A nanobody against a Cloacimonas phosphatase domain protein

The starting design is a nanobody that sets all three CDR loops against a patch of helices and one loop on its target, a phosphotyrosine protein phosphatase I domain-containing protein from Candidatus Cloacimonas sp.

Target, possibly one domain of the protein: MKKVLIICTGNSCRSIMAEAIINHFLKKQWQAFSAGTHPSHVHPYAIKALQELGTEVQGLRSKSISEFWDSEDLDLVVTVCDSAKENCPIFHKPIPRVHMSFEDPVRYGALDFEEAMQGFRKVRADIVARLLPMLQAYEH

Starting nanobody: EVQLVESGGGLVQAGGSLGLSCSASGLTSSILQTGWYRQAPGKQREFVARIFLDGDTDYADTVKGRFTISRDNAKNTVYLQMNSLKPEDTAVYYCSSLSFFADHYWGQGTLVTVSS

The predicted pose of the binder on its target:
């Protein structure tokens, strides 16, 4: 089983959804973690979008990259926003890095609930469509 | 849209075996998982088995060790091999898939009858 760390700025939406989706649909191959360069808290609409897929959401929290600074067994790091790509530090152990940018769903958070959820669902679907195939094919 | 068609249901004696198939068509690249559910007369529909995108599997406790779910990606077909069948396994068996968009697709079901 390989370990991947998904990094965005706040660790509130994109990286949280990616962590949960990978751990649910690719758990035979991958164990996923997520972190932020400037962590905040998990967005409630990200939680609702994950629940629609039947994904386990218990225990999800926003975390700093510093929790993974000394990790010795990460196999891959994925940055999912341009700010995280620029601000992701060098880990103590050299770890392969991939950048795969996704739209920030927070821009939809000010809309009414139904419109906002359509935006979060769009980003969730993009994560599933692009990130999961890359991980499935990784070193296979 | 995804369309699911089950086949393989029928009458079998207790202790026997039966294989079910679920053939998927349409937008099959959107499928995240496929599973089998069953509904016995007078009971709620219950989970039986599922296969995830990475090939990992999950089973209801009542069928563990007797049933095996598998997938042939080239044929877009998911199988349920049922061994050591019991009268309690009598039900309509439904194939279901979950898509990227959190849509659930269902087949029309296939009847399995296990006689004593």
């Amino acid at each position: 089983m390989k370990k991947v760390l998904i990094i965005c700025t706040g660790n509130s939406c994109r990286s949280i959804m990616a962590e949960a989706i990978i751990n649910h649909f690719l758990k035979k191959q991958w164990q996923a973690f997520s972190a932020g360069t400037h962590p905040s808290h998990v967005h409630p609409y990200a939680i609702k979008a994950l629940q629609e897929l039947g994904t386990e959401v218990q225990g999800l929290r926003s975390k700093s990259i510093s929790e993974f600074w000394d990790s010795e067994d990460l196999d891959l790091v994925v940055t999912v926003c341009d700010s995280a790509k620029e601000n992701c530090p060098i880990f103590h152990k050299p770890i392969p890095r991939v950048h795969m940018s996704f739209e920030d769903p927070v821009r939809y958070g000010a809309l009414d609930f139904e419109e906002a959820m359509q935006g979060f669902r769009k980003v969730r679907a993009d994560i599933v469509a692009r990130l999961l195939p890359m991980l499935q094919a990784y070193e296979h | 849209e995804v369309q699911l068609v089950e086949s393989g249901g029928g009458l079998v004696q207790a202790g026997g075996s039966l294989g079910l198939s679920c053939s998927a068509s349409g937008l099959t690249s959107s499928i995240l998982q496929t599973g089998w559910y069953r509904q016995a007369p007078g009971k709620q529909r219950e989970f039986v088995a599922r296969i995830f995108l990475d090939g990992d599997t999950d089973y209801a406790d009542t069928v563990k060790g007797r049933f095996t779910i598998s997938r042939d990606n080239a044929k877009n077909t998911v199988y349920l091999q049922m061994n050591s069948l019991k009268p309690e396994d009598t039900a309509v068996y439904y194939c279901s898939s979950l898509s990227f968009f959190a849509d659930h697709y269902w087949g029309q079901g296939t009847l399995v009858t296990v006689s004593s």

Numbering is sequential along each chain, not by an antibody scheme. All structures and binding effects here come from computation, and none has been measured.

In CDR1, Leu32 rests on the target's Phe25 and Val128. CDR2 lies along target residues 24 to 28 and reaches Leu132 and Gln136. In CDR3, Leu98 meets the target's Phe25 and Leu53, while Phe100, Phe101 and Ala102 cover its Val128, Ala129, Ala125 and Glu52. Every mutation is in the nanobody, and each design is compared with the parent, the best design so far.

What does Phe52Leu do in CDR2?

Prediction: It ranks about level with the parent, which stays. Phenylalanine lies against the target's His24 and Lys27, whereas leucine only grazes them and Phe25. A new salt bridge from the binder's Asp58 to Lys27 may offset the looser fit.

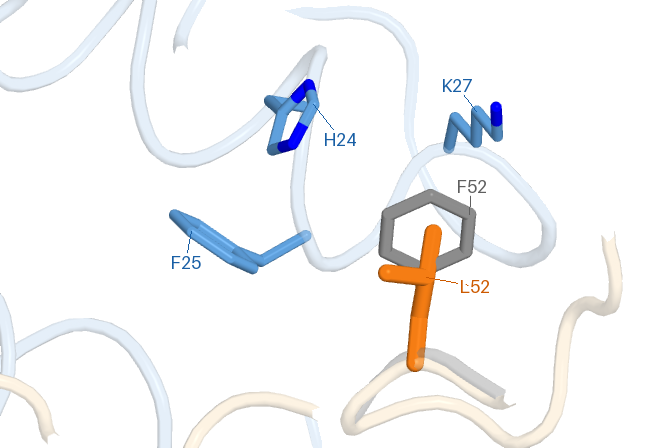
Phe52Leu beside target His24, Phe25 and Lys27, with the old side chain gray, the new one orange and the target blue. The close-ups each come from a single predicted structure, whose polar contacts are dashed; the text goes by what most predictions agree on, which may be fewer bonds.

And Phe52Tyr, at the same position?

Prediction: Binding is expected to change little, and the parent stays. Tyrosine keeps the ring's contacts with target His24 and Lys27, and its hydroxyl appears to add nothing.

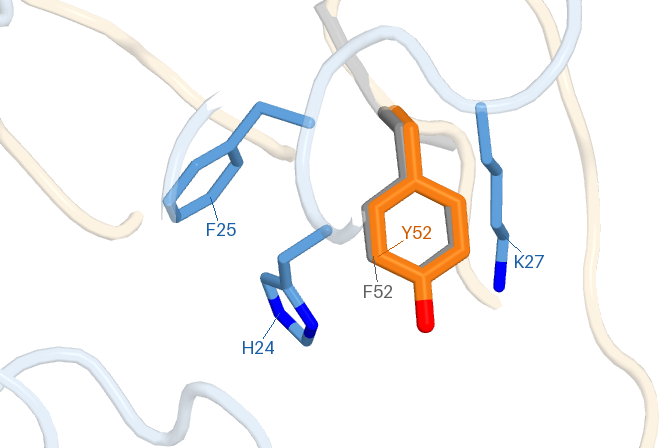
Phe52Tyr with target His24, Phe25 and Lys27.

How does Leu32Ser fare in CDR1?

Prediction: It brings a large predicted loss and is dropped. The model can no longer place the nanobody with confidence. Small, polar serine probably cannot replace leucine's hydrophobic contact with target Phe25 and Val128.

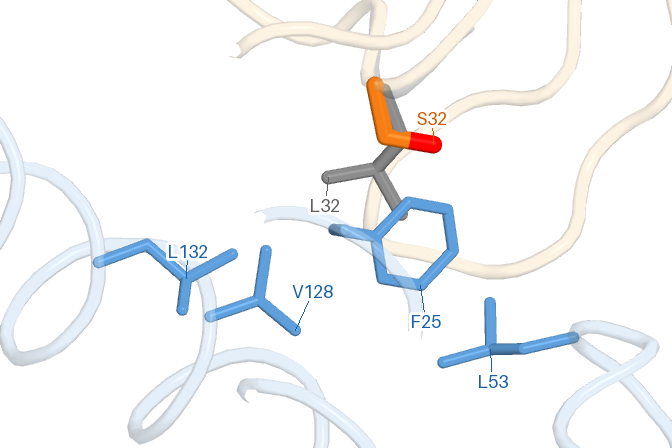
Leu32Ser laid onto the parent's pose, with target Phe25, Leu53, Val128 and Leu132.

What about Leu32Val in CDR1 with Phe52Leu and Gly55Val in CDR2?

Prediction: The design ranks far worse and is set aside. No reliable pose emerges. Phe52Leu was neutral alone, so suspicion falls on the shorter side chain facing target Phe25 and Val128, or on the valine replacing a glycine that skims Lys28. This design cannot separate them.

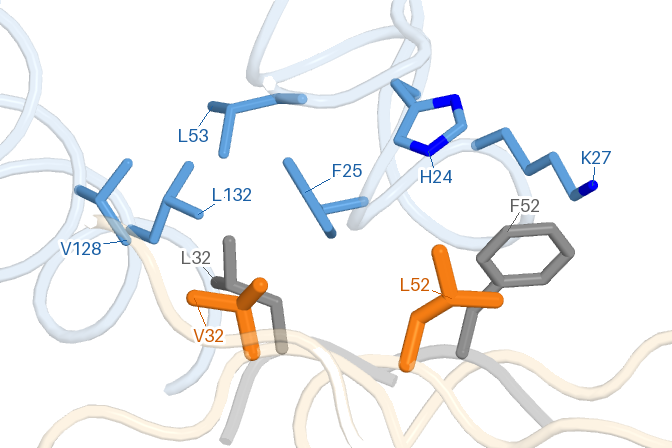
Leu32Val and Phe52Leu with target His24, Phe25, Lys27, Leu53, Val128 and Leu132.

Does Phe100Leu matter in CDR3?

Prediction: Hardly at all, by the model, so the parent remains. Contact shifts from target Val128 and Ala129 to Ala125 and Val128. This nonpolar stretch of helix seems to accept an aliphatic side chain as readily as a ring.

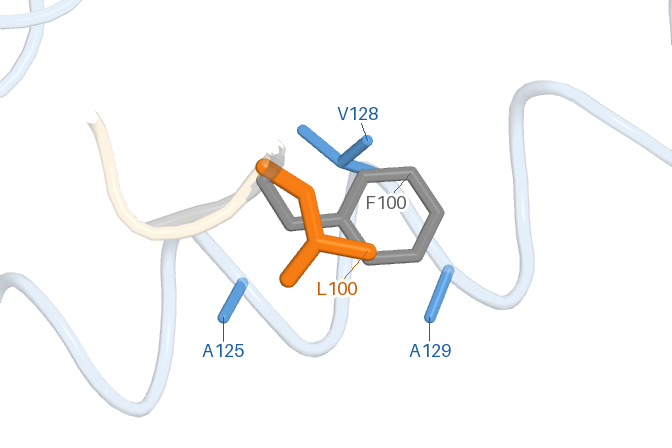
Phe100Leu with target Ala125, Val128 and Ala129.

What happens with Leu32Val alone?

Prediction: It is a poorer predicted binder and is not kept. The pose is again uncertain, though the loss is smaller than with serine. Valine is hydrophobic but shorter than leucine, suggesting that this position also needs length to reach target Phe25 and Val128.

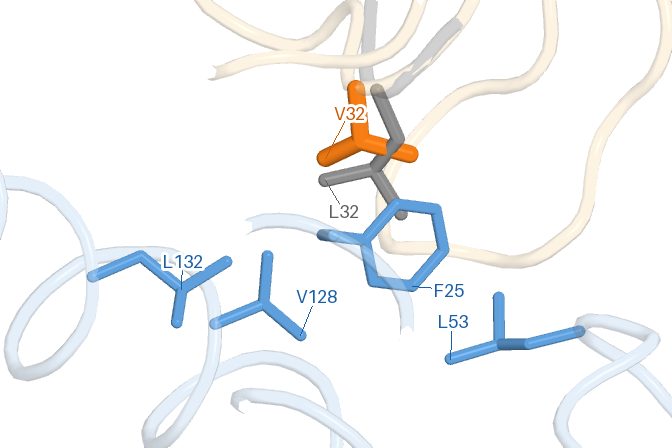
Leu32Val with target Phe25, Leu53, Val128 and Leu132.

Suppose CDR2 takes Gly55Asp?

Prediction: The ranking is essentially unchanged, as is the parent. Like glycine, aspartate only brushes target Lys28, and the opposite charges form no salt bridge.

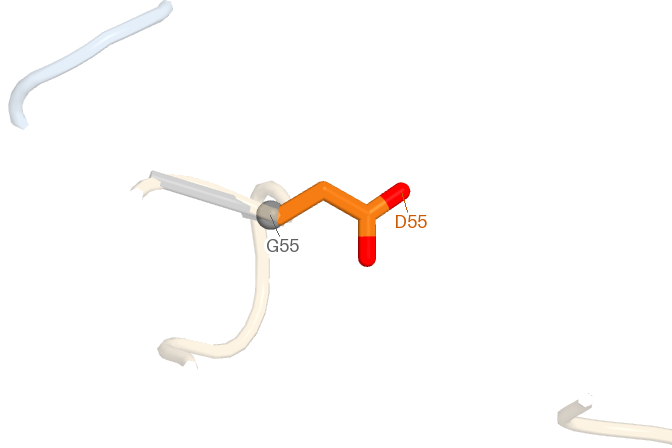
Gly55Asp, with no target residue close enough to be drawn.

How does CDR2 respond to Phe52Trp?

Prediction: The mutation is predicted to impair binding severely and is discarded. No dependable pose remains. Since leucine and tyrosine are tolerated, the rigid double ring may be too wide for the space by target His24 and Lys27.

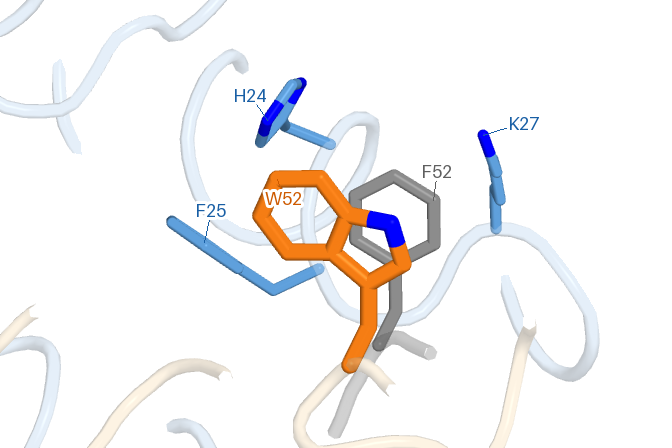
Phe52Trp with target His24, Phe25 and Lys27.

What follows from Leu32Ser in CDR1 with Asp54Gly and Gly55Asn in CDR2?

Prediction: This design is much less likely to bind, by the model, and the parent stays. Its placement is uncertain. In the parent, Asp54 hydrogen-bonds to the target backbone at Phe25, Lys27 and Lys28, and Gly55 sits at the edge. Leu32Ser alone causes a large loss, so we learn little about the other two mutations.

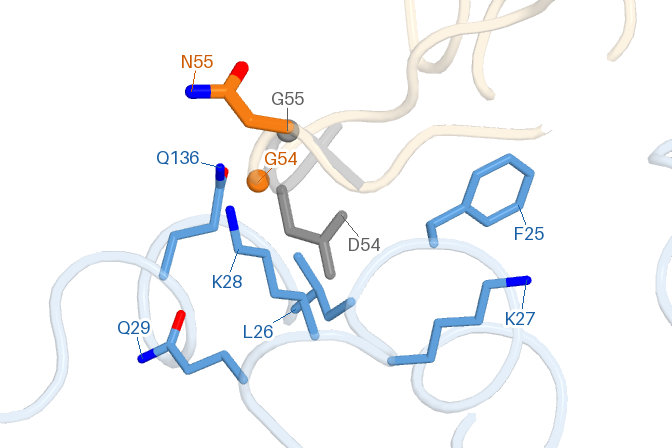
Asp54Gly and Gly55Asn laid onto the parent's pose, with target Phe25, Leu26, Lys27, Lys28, Gln29 and Gln136.

What does Leu53Lys do in the binder's CDR2?

Prediction: It ranks far worse and is rejected. Leucine nestles against target Leu26, Leu132 and Gln136, with a backbone hydrogen bond to Gln136. Lysine yields no trustworthy pose, plausibly because a charge is costly to bury between two leucines.

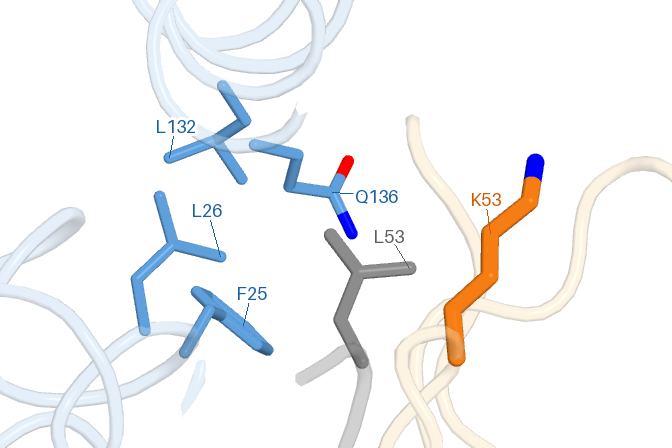
Binder mutation Leu53Lys with target Phe25, Leu26, Leu132 and Gln136.

And Asp56Glu, further along CDR2?

Prediction: There is no clear gain or loss, so aspartate stays. It touches target Lys27 and Lys28 and forms a salt bridge with Lys27, while the longer glutamate merely rests on Lys27. The binder's Leu98 also loses contact with target Leu53. The salt bridge therefore looks dispensable.

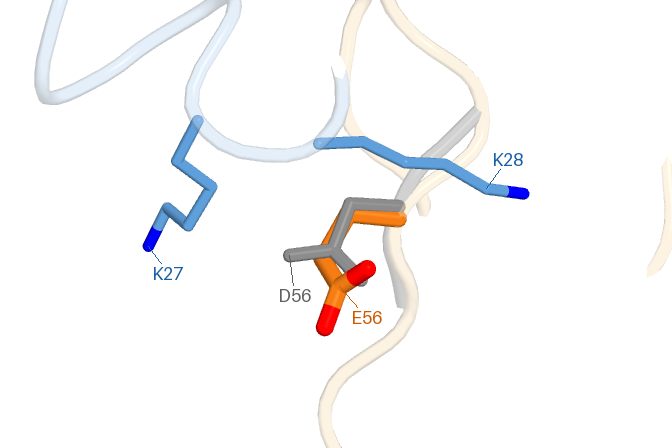
Asp56Glu with target Lys27 and Lys28.

What if CDR3 takes Leu98Val, Phe101Gln and Ala102Tyr together?

Prediction: The result is a much poorer predicted binder, and none is kept. The model finds no convincing pose. The mutations shorten the side chain on target Phe25 and Leu53, put a polar one on Ala125 and add bulk by Glu52. Any of these could be responsible.

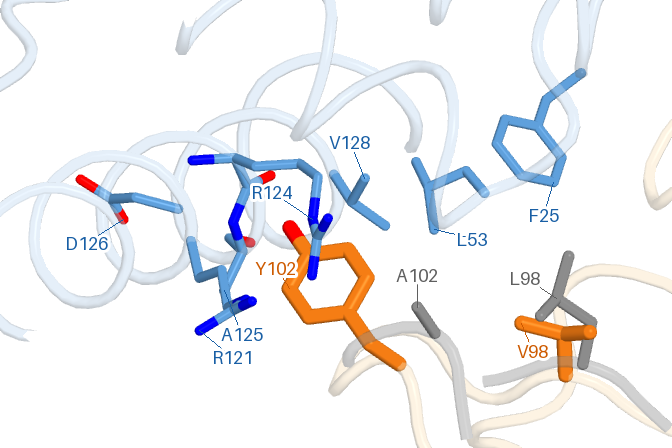
Ala102Tyr and Leu98Val with target Phe25, Leu53, Arg121, Arg124, Ala125, Asp126 and Val128.

What does Asp54Gly do by itself in CDR2?

Prediction: It gives a large predicted gain and becomes the parent. Glycine gives up aspartate's packing on target Leu26 and Lys28 and its hydrogen bonds to the backbone of Lys27 and Lys28, keeping only the backbone-to-backbone bond with Phe25. Meanwhile the binder's Leu32 gains contact with target Leu53, and its Phe52 with Phe25. Removing the side chain may let the nanobody settle closer onto the hydrophobic patch.

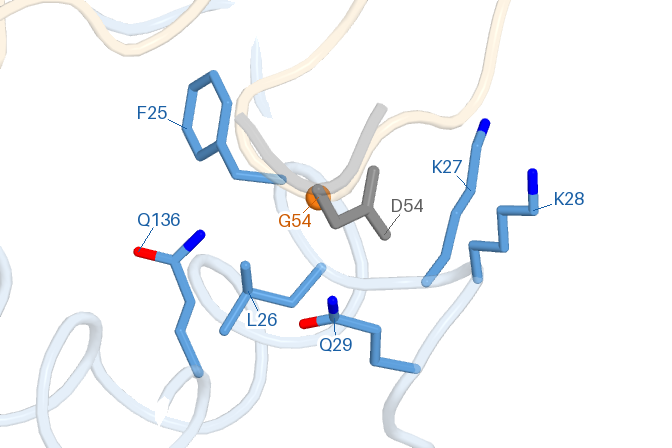
Asp54Gly with target Phe25, Leu26, Lys27, Lys28, Gln29 and Gln136.

How about Leu53Ile in CDR2 with Phe100Met and Phe101Tyr in CDR3?

Prediction: The combination ranks better, and all three are carried forward. Isoleucine makes a backbone hydrogen bond to target Gln136 but lacks leucine's packing on Leu26, Leu132 and Gln136. Methionine keeps Val128 and Ala129 while releasing Ala125, which tyrosine covers as Phe101 did. These contacts do not clearly explain the gain, and no single mutation can be credited.

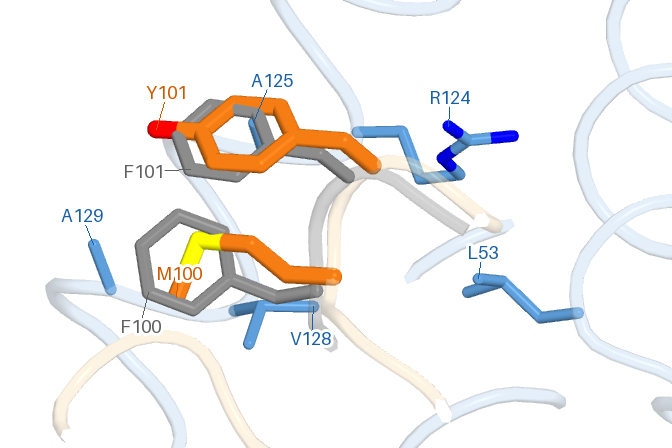
Phe100Met and Phe101Tyr with target Leu53, Arg124, Ala125, Val128 and Ala129.

What comes of Phe52Arg in CDR2?

Prediction: It is predicted to improve binding and joins the parent. Phenylalanine touches target His24, Phe25 and Lys27. Arginine keeps the first two contacts and adds a hydrogen bond to His24. That bond may outweigh placing a positive charge near Lys27 and losing the salt bridge from the binder's Asp56. Unlike tryptophan, arginine is slender and flexible, which may help it fit.

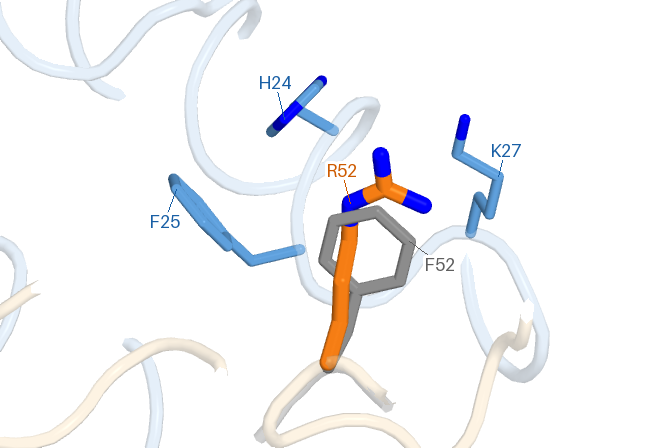
Phe52Arg with target His24, Phe25 and Lys27.

What is the effect of Gly54Val in CDR2?

Prediction: The design is far less likely to bind, by the model, so glycine stays. Glycine's backbone bonds to that of target Phe25, whereas valine leaves the pose unresolved. Branching next to the backbone may crowd this close approach or strain the loop more than aspartate did.

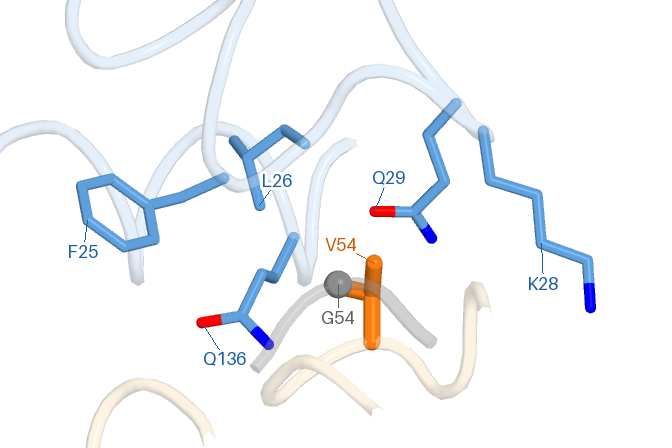
Gly54Val with target Phe25, Leu26, Lys28, Gln29 and Gln136.

What does Ser99Ile do in CDR3?

Prediction: It causes a large predicted loss and is left out. Serine just reaches target Leu53, and isoleucine makes no lasting target contact. The binder's Ile53 gains Phe25 and its Asp56 regains the Lys27 salt bridge, but Leu32 loses target Leu53 and Arg52 loses its bond to His24. The added bulk may shift the loops indirectly.

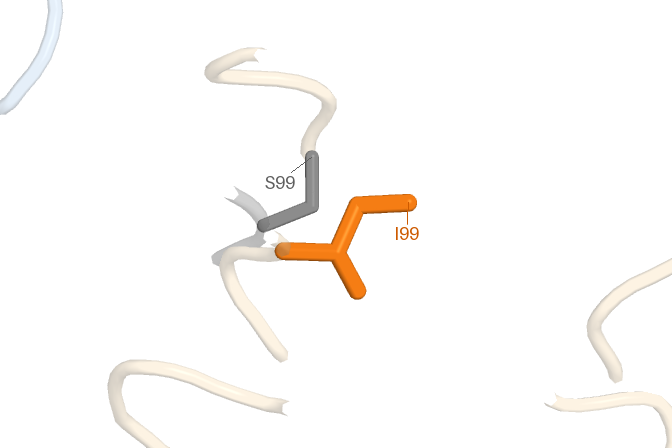
Ser99Ile, with no target residue close enough to be drawn.

The best design carries Phe52Arg, Leu53Ile, Asp54Gly, Phe100Met and Phe101Tyr. It ranks far better than the start, with a confidently modelled interface.

Final nanobody: EVQLVESGGGLVQAGGSLGLSCSASGLTSSILQTGWYRQAPGKQREFVARIRIGGDTDYADTVKGRFTISRDNAKNTVYLQMNSLKPEDTAVYYCSSLSMYADHYWGQGTLVTVSS

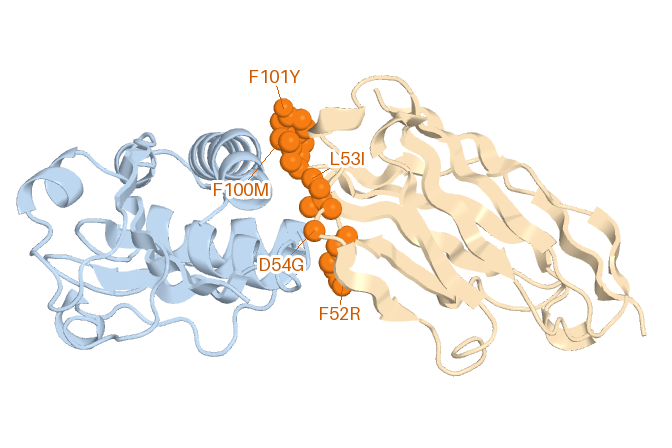
The final complex, target pale blue and binder pale orange, with side chains that differ from the start as orange spheres.

What, then, does this target want? The predictions favor hydrophobic cover for its Phe25, Leu53 and Val128, supplied by the binder's Leu32 with Leu98 alongside. In CDR2 they favor arginine at 52 to bond with target His24, leucine or isoleucine at 53 beside Gln136, and glycine at 54 against the backbone of Phe25. In CDR3, a nonpolar residue at 100 suits target Val128 and Ala129, and the best design has an aromatic ring at 101 on Ala125 and alanine at 102 by Glu52.

The salt bridge to target Lys27 appears optional. The predictions disfavor shortening the binder's Leu32 or making it polar, and they argue against tryptophan at 52, lysine at 53, valine at 54 and isoleucine at 99.